# Fitting a minibinder to the ribonuclease P protein of Desulfobacterales

A phenylalanine on a beta strand is the landmark of this site, with a stretch of lysines and arginines close by. The target is the protein component of ribonuclease P from Desulfobacterales, and the binder is a helical miniprotein of 72 residues. Every structure and verdict here comes from prediction of the interface, and none has been checked by experiment.

Target sequence: MRRTFTKTDRLRKSQEFKALSKKGKRHFSKLFIIICQKNNASRSRLGITVSKKVGKAVTRNRIKRIIRNFFRLNRHFLKESLDINVIARKASGEAEATAMCNQLEEWIKKVSDTRQE

Starting binder: HFDLSLGDLPRMGLDVRAFFRLFGLKSAEEARLFVLSFYRSAEAEGYSYEEAAEFFQDFYDAKGDREAAARQ

Predicted starting complex, target first:
């Protein structure tokens, strides 16, 4: 299985982000707000939003890298193709990578959980 | 259930015109339902009204920053 993250794995257009923000299913946690919606494409797409209030560019880029790496390694657990926007909250600026990954894992479990009932 | 009016948006520190543009909203009623839907999503996960407001502020700030960056 290829575990790479390419341009085709990204949400890119402003209209796509707006549509997702209006209609997507929302998941809340201390570090993130995650909005997702089933798409009609053959692959899931990831958009990452990190407000300037979270920290300096180095910190924001670190958060983006952690989230991209998590998605690259874990997207195979998604049972359907989703458009996903991960929004980093202010607390993520001081969070360890492990804490971020744990909360992203909890989201993946929730979004996949309907099959285990 | 939470209930909100369009008058609540200025008290939340939001620029109404920027808010409409940021989310592609076309009417006051659409804007109200959008904010209410967000708060009720947080309520459904067990969060208080105050926590929902914090989530919404973080969400709004993040979208504002994304839109500003896209114009640069």
């Amino acid at each position: 299985m290829r575990r790479t993250f390419t341009k085709t794995d990204r949400l890119r257009k402003s209209q796509e982000f707006k549509a997702l923000s209006k209609k997507g299913k929302r998941h809340f946690s201390k570090l993130f707000i995650i909005i997702c919606q089933k798409n009609n494409a053959s692959r899931s797409r990831l958009g990452i939003t990190v407000s300037k209030k979270v920290g300096k560019a180095v910190t924001r880029n670190r958060i983006k890298r952690i989230i991209r790496n998590f998605f690259r390694l874990n997207r195979h657990f998604l049972k359907e193709s989703l458009d996903i926007n991960v929004i980093a909250r202010k607390a993520s600026g001081e969070a360890e990578a492990t804490a971020m990954c744990n909360q992203l894992e909890e989201w993946i479990k929730k979004v996949s959980d309907t099959r285990q009932e | 259930h939470f209930d909100l009016s369009l008058g609540d948006l200025p008290r939340m520190g939001l620029d109404v015109r920027a808010f409409f543009r940021l989310f592609g909203l076309k009417s006051a009623e659409e804007a109200r339902l959008f904010v209410l839907s967000f708060y009720r999503s947080a309520e459904a996960e067990g969060y208080s009204y105050e926590e929902a407001a914090e989530f919404f502020q973080d969400f709004y700030d993040a979208k504002g920053d994304r839109e500003a960056a896209a114009r640069q």

At the start, binder Phe38, Ala42, Tyr47 and Phe55 surround target Phe28. The binder's helix 2 lies by target Ser21, helix 3 runs past target Arg26, and helix 4 offers aspartates to target Lys53 and Arg89. Each trial mutates the best design so far, and only improvements are carried forward.

## The loop after helix 2 and the face of helix 4

Trial 1 changes glycine 24 to tyrosine, which is predicted to be harmless. This loop position keeps its backbone hydrogen bond to target Lys22, and the ring adds packing against target Lys18. The extra contact brings no advantage, so glycine stays.

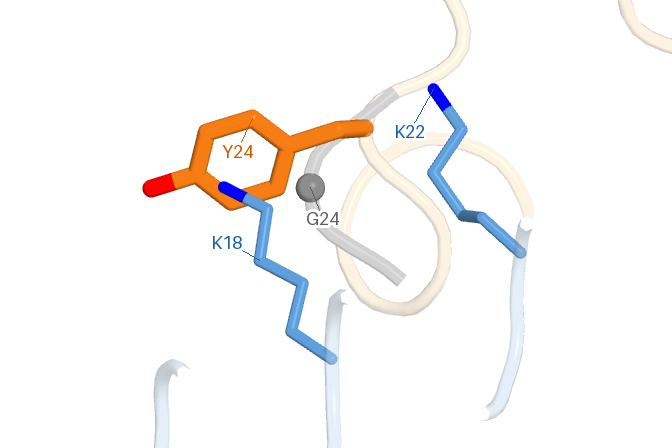
Glycine 24 to tyrosine, with the old residue gray, the new one orange, and target Lys18 and Lys22 blue. Throughout, dashed lines are the polar contacts of just the one model drawn; some don't hold up in repeat predictions, and the text doesn't count them.

In trial 2, lysine 63 to glutamate, the predicted effect is positive. The lysine on helix 4 only grazes target Phe17, whereas the glutamate hydrogen bonds to target Asn85. Nearby, binder Arg66 trades its hydrogen bonds to target Thr49 and the Ile48 backbone for packing on Thr49. A carboxylate plausibly suits both the asparagine's amide and this generally basic surface. Glu63 is carried forward.

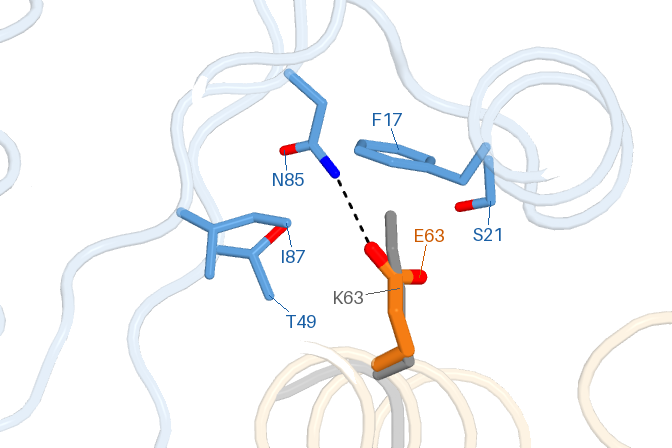
Lysine 63 to glutamate, near target Phe17, Thr49 and Asn85.

Trial 3 combines phenylalanine 55 to arginine with arginine 66 to histidine and is computed to be unfavorable. Arg55 still touches target Phe28 and Arg89, but loses target Ile33 and sets a positive charge beside Arg89. His66 has no lasting contact where the arginine lay against target Phe17 and Thr49, and binder Glu63 switches from target Asn85 to Ser21. Repulsion, lost packing or both could be responsible.

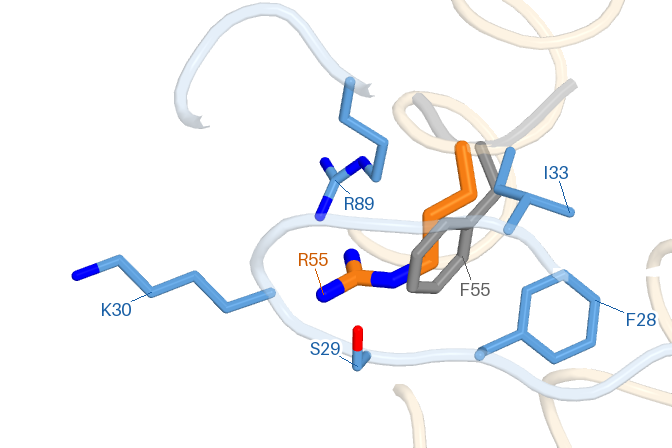
Phenylalanine 55 to arginine, beside target Phe28, Ile33 and Arg89.

## From target Lys18 to Phe28

Glutamate 30 to glutamine and phenylalanine 34 to isoleucine, paired in trial 4, are predicted to be tolerated. Gln30 gives up the salt bridge to target Lys22, while Ile34 rests on that lysine as the ring did. Binder Phe23 and Leu25 gain packing on target Lys18 and Lys22 respectively, which may offset the loss.

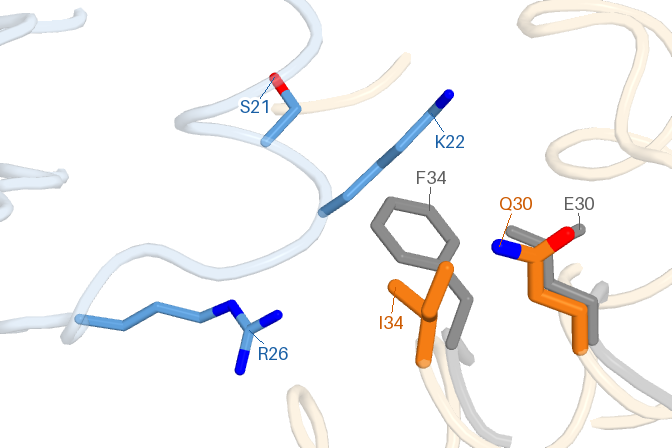
Glutamate 30 to glutamine and phenylalanine 34 to isoleucine, with target Ser21, Lys22 and Arg26.

Trial 5 takes phenylalanine 55 to alanine, and the predicted effect is neutral. Alanine still meets target Phe28 but cannot reach Ile33 or Arg89. Binder Tyr47 moves its hydrogen bond from the target's Phe28 backbone to Arg89. The large ring appears dispensable despite its contacts, though this mutation is not kept here.

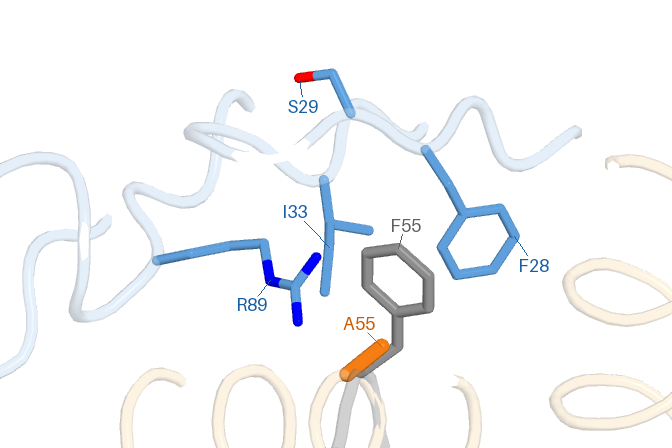
Phenylalanine 55 to alanine, facing target Phe28, Ile33 and Arg89.

Leucine 22 to tyrosine, in trial 6, comes out level by the score. The leucine on helix 2 only brushes target Lys18, while Tyr22 lies against it and adds a backbone hydrogen bond. Binder Phe23 also engages target Lys22, but binder Glu30 and Glu63 lose their links to target Lys22 and Asn85, so the changes may cancel.

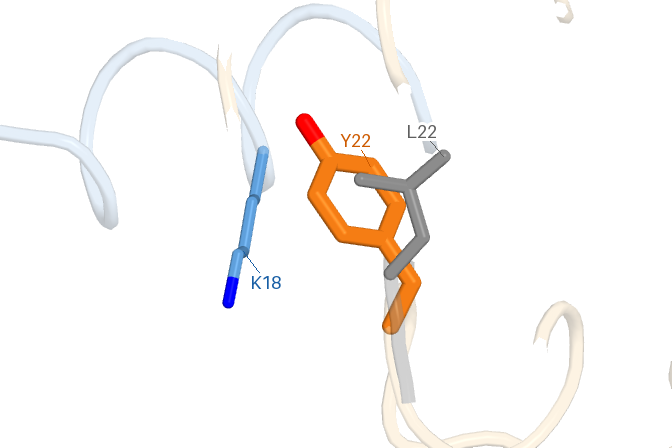
Leucine 22 to tyrosine, next to target Lys18.

Trial 7, serine 41 to aspartate, is predicted to be harmless. On helix 3, a hydrogen bond to target Arg26 becomes a salt bridge, and packing against target Arg26 and Phe28 persists. The lack of gain suggests that a neutral hydroxyl already serves this arginine well.

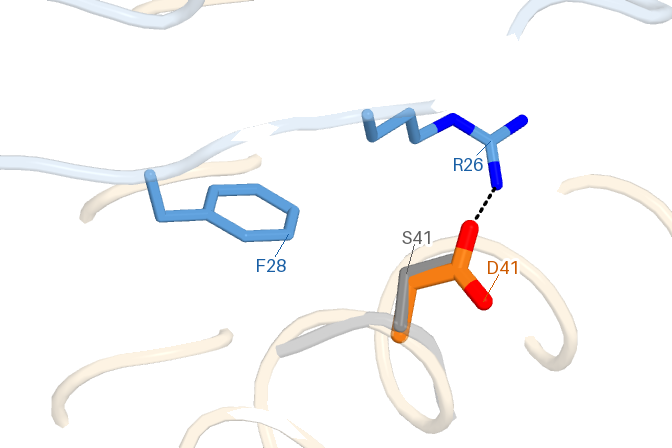
Serine 41 to aspartate, with target Arg26 and Phe28.

## Along helix 4 and around the rim

For trial 8, alanine 62 to leucine, the predicted effect is negative. Alanine sits lightly by target Thr49, Ser51 and Ile87, and leucine presses against the latter two. Meanwhile binder Asp58 loses its salt bridge to target Lys53 and its packing on Arg89, and binder Asp65 loses its hydrogen bond to the target's Lys52 backbone. The added bulk probably displaces these neighbours on helix 4.

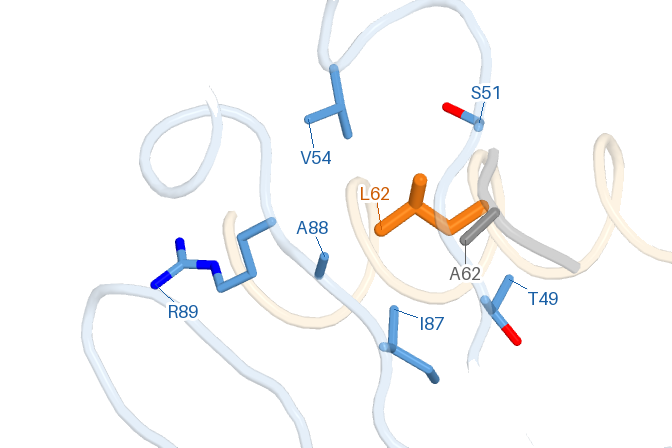
Alanine 62 to leucine, among target Thr49, Ser51, Ile87 and Arg89.

Trial 9 tests glycine 24 to tyrosine with Glu63 now present, and it is computed to be neutral. Glycine hardly meets target Lys22 in this design, whereas tyrosine lies across target Gln15 and Lys18 and hydrogen bonds to the latter. Once more, extra contact from this loop earns nothing.

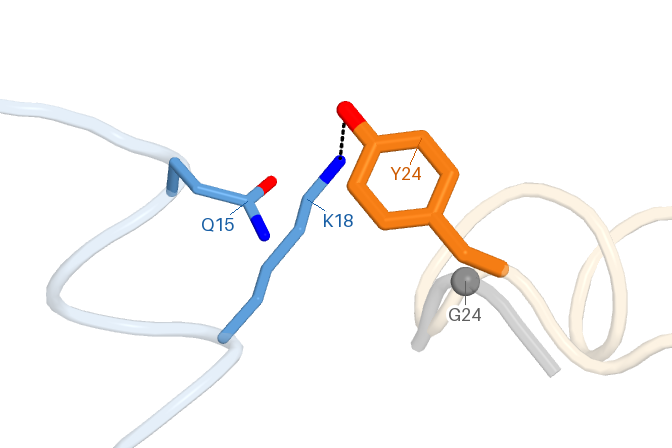
Glycine 24 to tyrosine, by target Gln15 and Lys18.

Glutamate 45 to phenylalanine is predicted to be tolerated in trial 10. The glutamate touches target Phe28 and hydrogen bonds to its backbone; the ring instead spreads over target Arg26, His27 and Phe28. Binder Tyr47 also loses its bond to that backbone, so wider packing seems to balance the lost polar contacts.

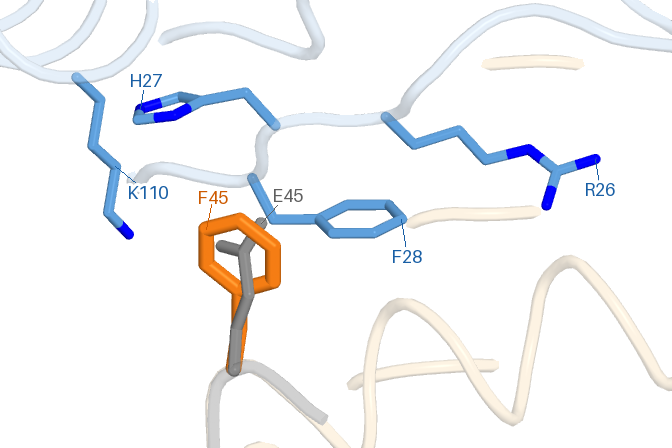
Glutamate 45 to phenylalanine, alongside target Arg26, His27 and Phe28.

Trial 11 joins leucine 22 to glutamate with alanine 42 to tyrosine, and the pair is predicted to be severely damaging. Glu22 turns a glancing contact with target Lys18 into packing, a salt bridge and a backbone hydrogen bond. Tyr42 touches target Phe28 as alanine did. However, other helix 3 contacts go: Glu30 with target Lys22, Ser41's packing on target Arg26, and Glu45's bond to the target's Phe28 backbone. Crowding by the tyrosine is a reasonable guess, but neither mutation is tested alone.

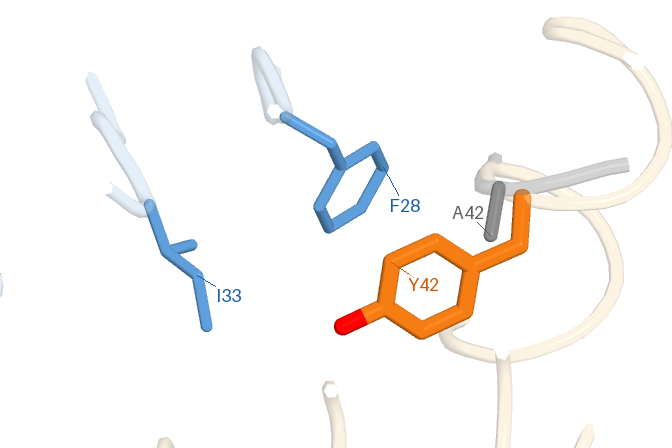
Alanine 42 to tyrosine, with target Phe28 and Ile33.

With serine 41 to proline and phenylalanine 55 to arginine, trial 12 is inferior by the score. Proline loses the serine's hold on target Arg26 and Phe28, and Arg55 again misses target Ile33. Binder Ala42 comes off target Phe28, whose backbone also loses hydrogen bonds from binder Glu45 and Tyr47. Proline may distort helix 3, although Arg55, shared with trial 3, could contribute.

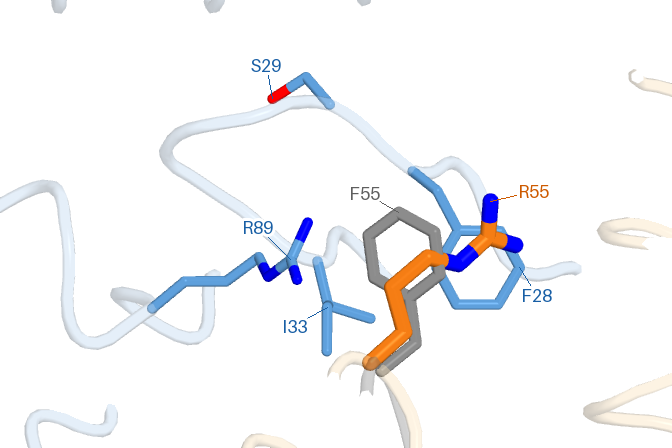
Phenylalanine 55 to arginine, near target Phe28, Ser29, Ile33 and Arg89.

Trial 13 changes alanine 62 to tyrosine and is predicted to be harmful. Where alanine makes only faint contact, the ring reaches target Ser51, Lys53, Val54, Ile87, Ala88 and Arg89. Yet binder Asp58 and Asp65 suffer the same losses as with leucine. That both an aliphatic and an aromatic side chain do this points to size as the problem.

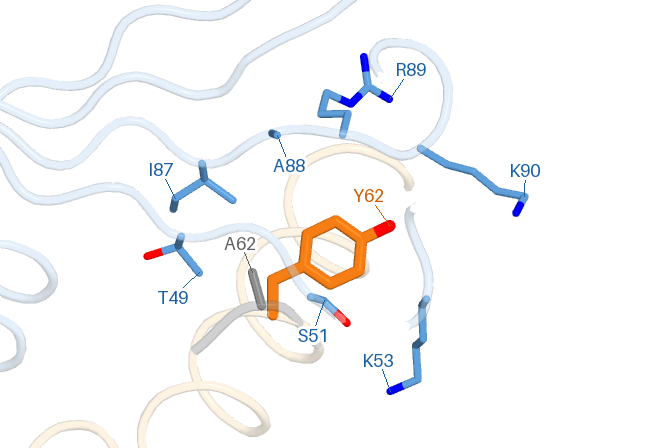
Alanine 62 to tyrosine, among target Ser51, Lys53, Ile87 and Arg89.

## Helix 2 and the surroundings of target Phe28

Arginine 21 to tyrosine, in trial 14, is computed to make no real difference. Both side chains only skim target Lys18 and no other contacts shift, as might be expected at the edge of an interface.

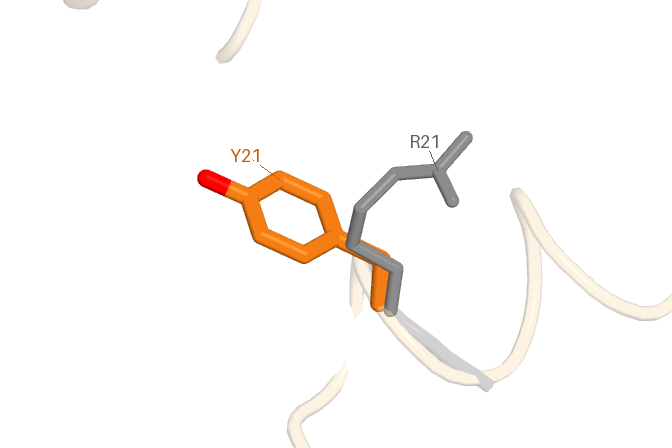
Arginine 21 to tyrosine, with no target residue near enough to draw.

Trial 15 pairs phenylalanine 19 to leucine with phenylalanine 55 to alanine, and this is predicted to be advantageous. Neither residue at position 19 makes a stable target contact, while Ala55 keeps target Phe28 and drops Ile33 and Arg89. Binder Arg21 gains a backbone hydrogen bond to target Lys18, binder Leu25 settles on target Lys22, and binder Tyr47 shifts its hydrogen bond from the target's Phe28 backbone to that of Ser29. Since Ala55 alone is neutral in trial 5, Leu19 seems to matter, alone or in combination, perhaps by changing how helix 2 sits. Both mutations are kept.

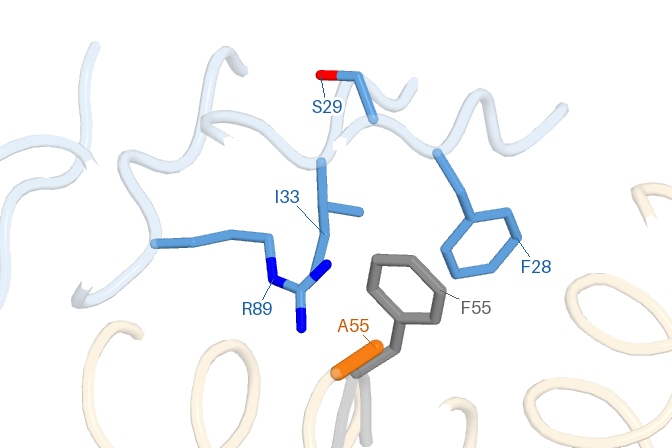
Phenylalanine 55 to alanine, with target Phe28, Ser29, Ile33 and Arg89.

In trial 16, glutamate 45 to glutamine plus glutamate 50 to alanine, the predicted effect is neutral. Gln45 preserves the packing and backbone bond at target Phe28 and adds a bond to the target's Arg26 backbone. Position 50 stays clear of the target either way. Neither negative charge looks essential.

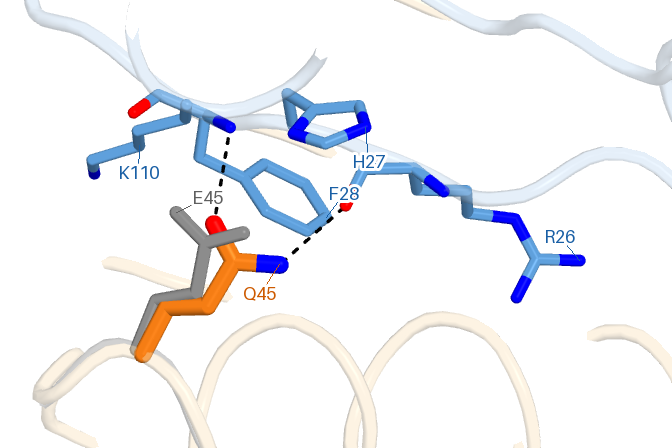
Glutamate 45 to glutamine, beside target Arg26, His27 and Phe28.

Trial 17, leucine 22 to isoleucine, is superior by the score. Both isomers only graze target Lys18, so local contacts do not explain the gain. Over on helix 4, Ala62 now rests against target Ser51 and Glu63 gains a hydrogen bond to target Thr49, which may reflect a small shift of the whole binder. Ile22 is retained.

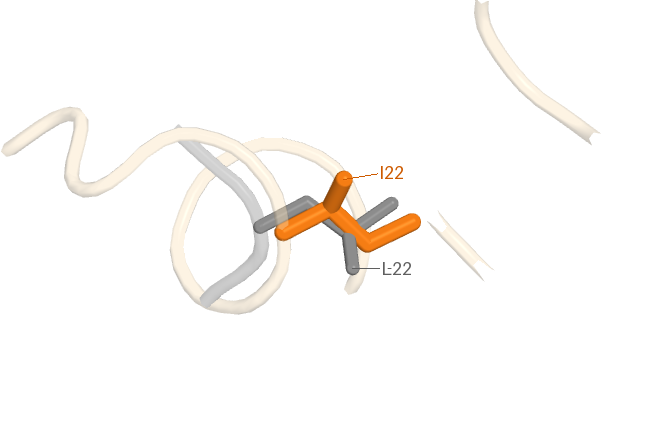
Leucine 22 to isoleucine, with no target residue close enough to show.

## The whole interface

The best design overall comes from trial 17. It carries Leu19, Ile22, Ala55 and Glu63, is far superior to the start by the score, and has a confidently predicted interface.

Final binder: HFDLSLGDLPRMGLDVRALFRIFGLKSAEEARLFVLSFYRSAEAEGYSYEEAAEAFQDFYDAEGDREAAARQ

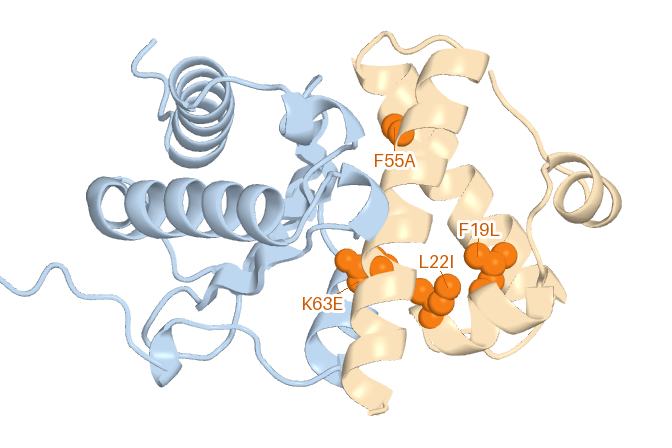
The final complex, with the target pale blue, the binder pale orange and the side chains that differ from the start as orange spheres.

The predictions favor a close fit around target Phe28, made of aromatic binder Phe38 and Tyr47 with small Ala42 and Ala55, although phenylalanine also fits at 55. Target Arg26 takes short polar partners: binder Ser37, and serine or aspartate at 41. Binder Phe59, never varied here, covers target Ile35 and Ile87.

On helix 4, the favored design is acidic. Asp58 and Asp61 pair with target Lys53, Asp58 also with target Arg89, and Asp65 bonds to target Ser51 and the Lys52 backbone. Glutamate beats lysine at 63, reaching target Thr49 and Asn85, and position 62 does best as alanine. Binder Arg66 lies on target Phe17 and Thr49. On helix 2, the predictions favor aliphatic Leu19 and Ile22, apparently for indirect reasons.

The clearest thing to avoid is bulk at binder position 62. Tyr42 with Glu22, and Arg55 with either Pro41 or His66, are also disfavored, though only as pairs. Tyrosines added near target Lys18 bring no predicted benefit, and preserving the polar contacts of helices 3 and 4 appears to matter more than covering extra surface.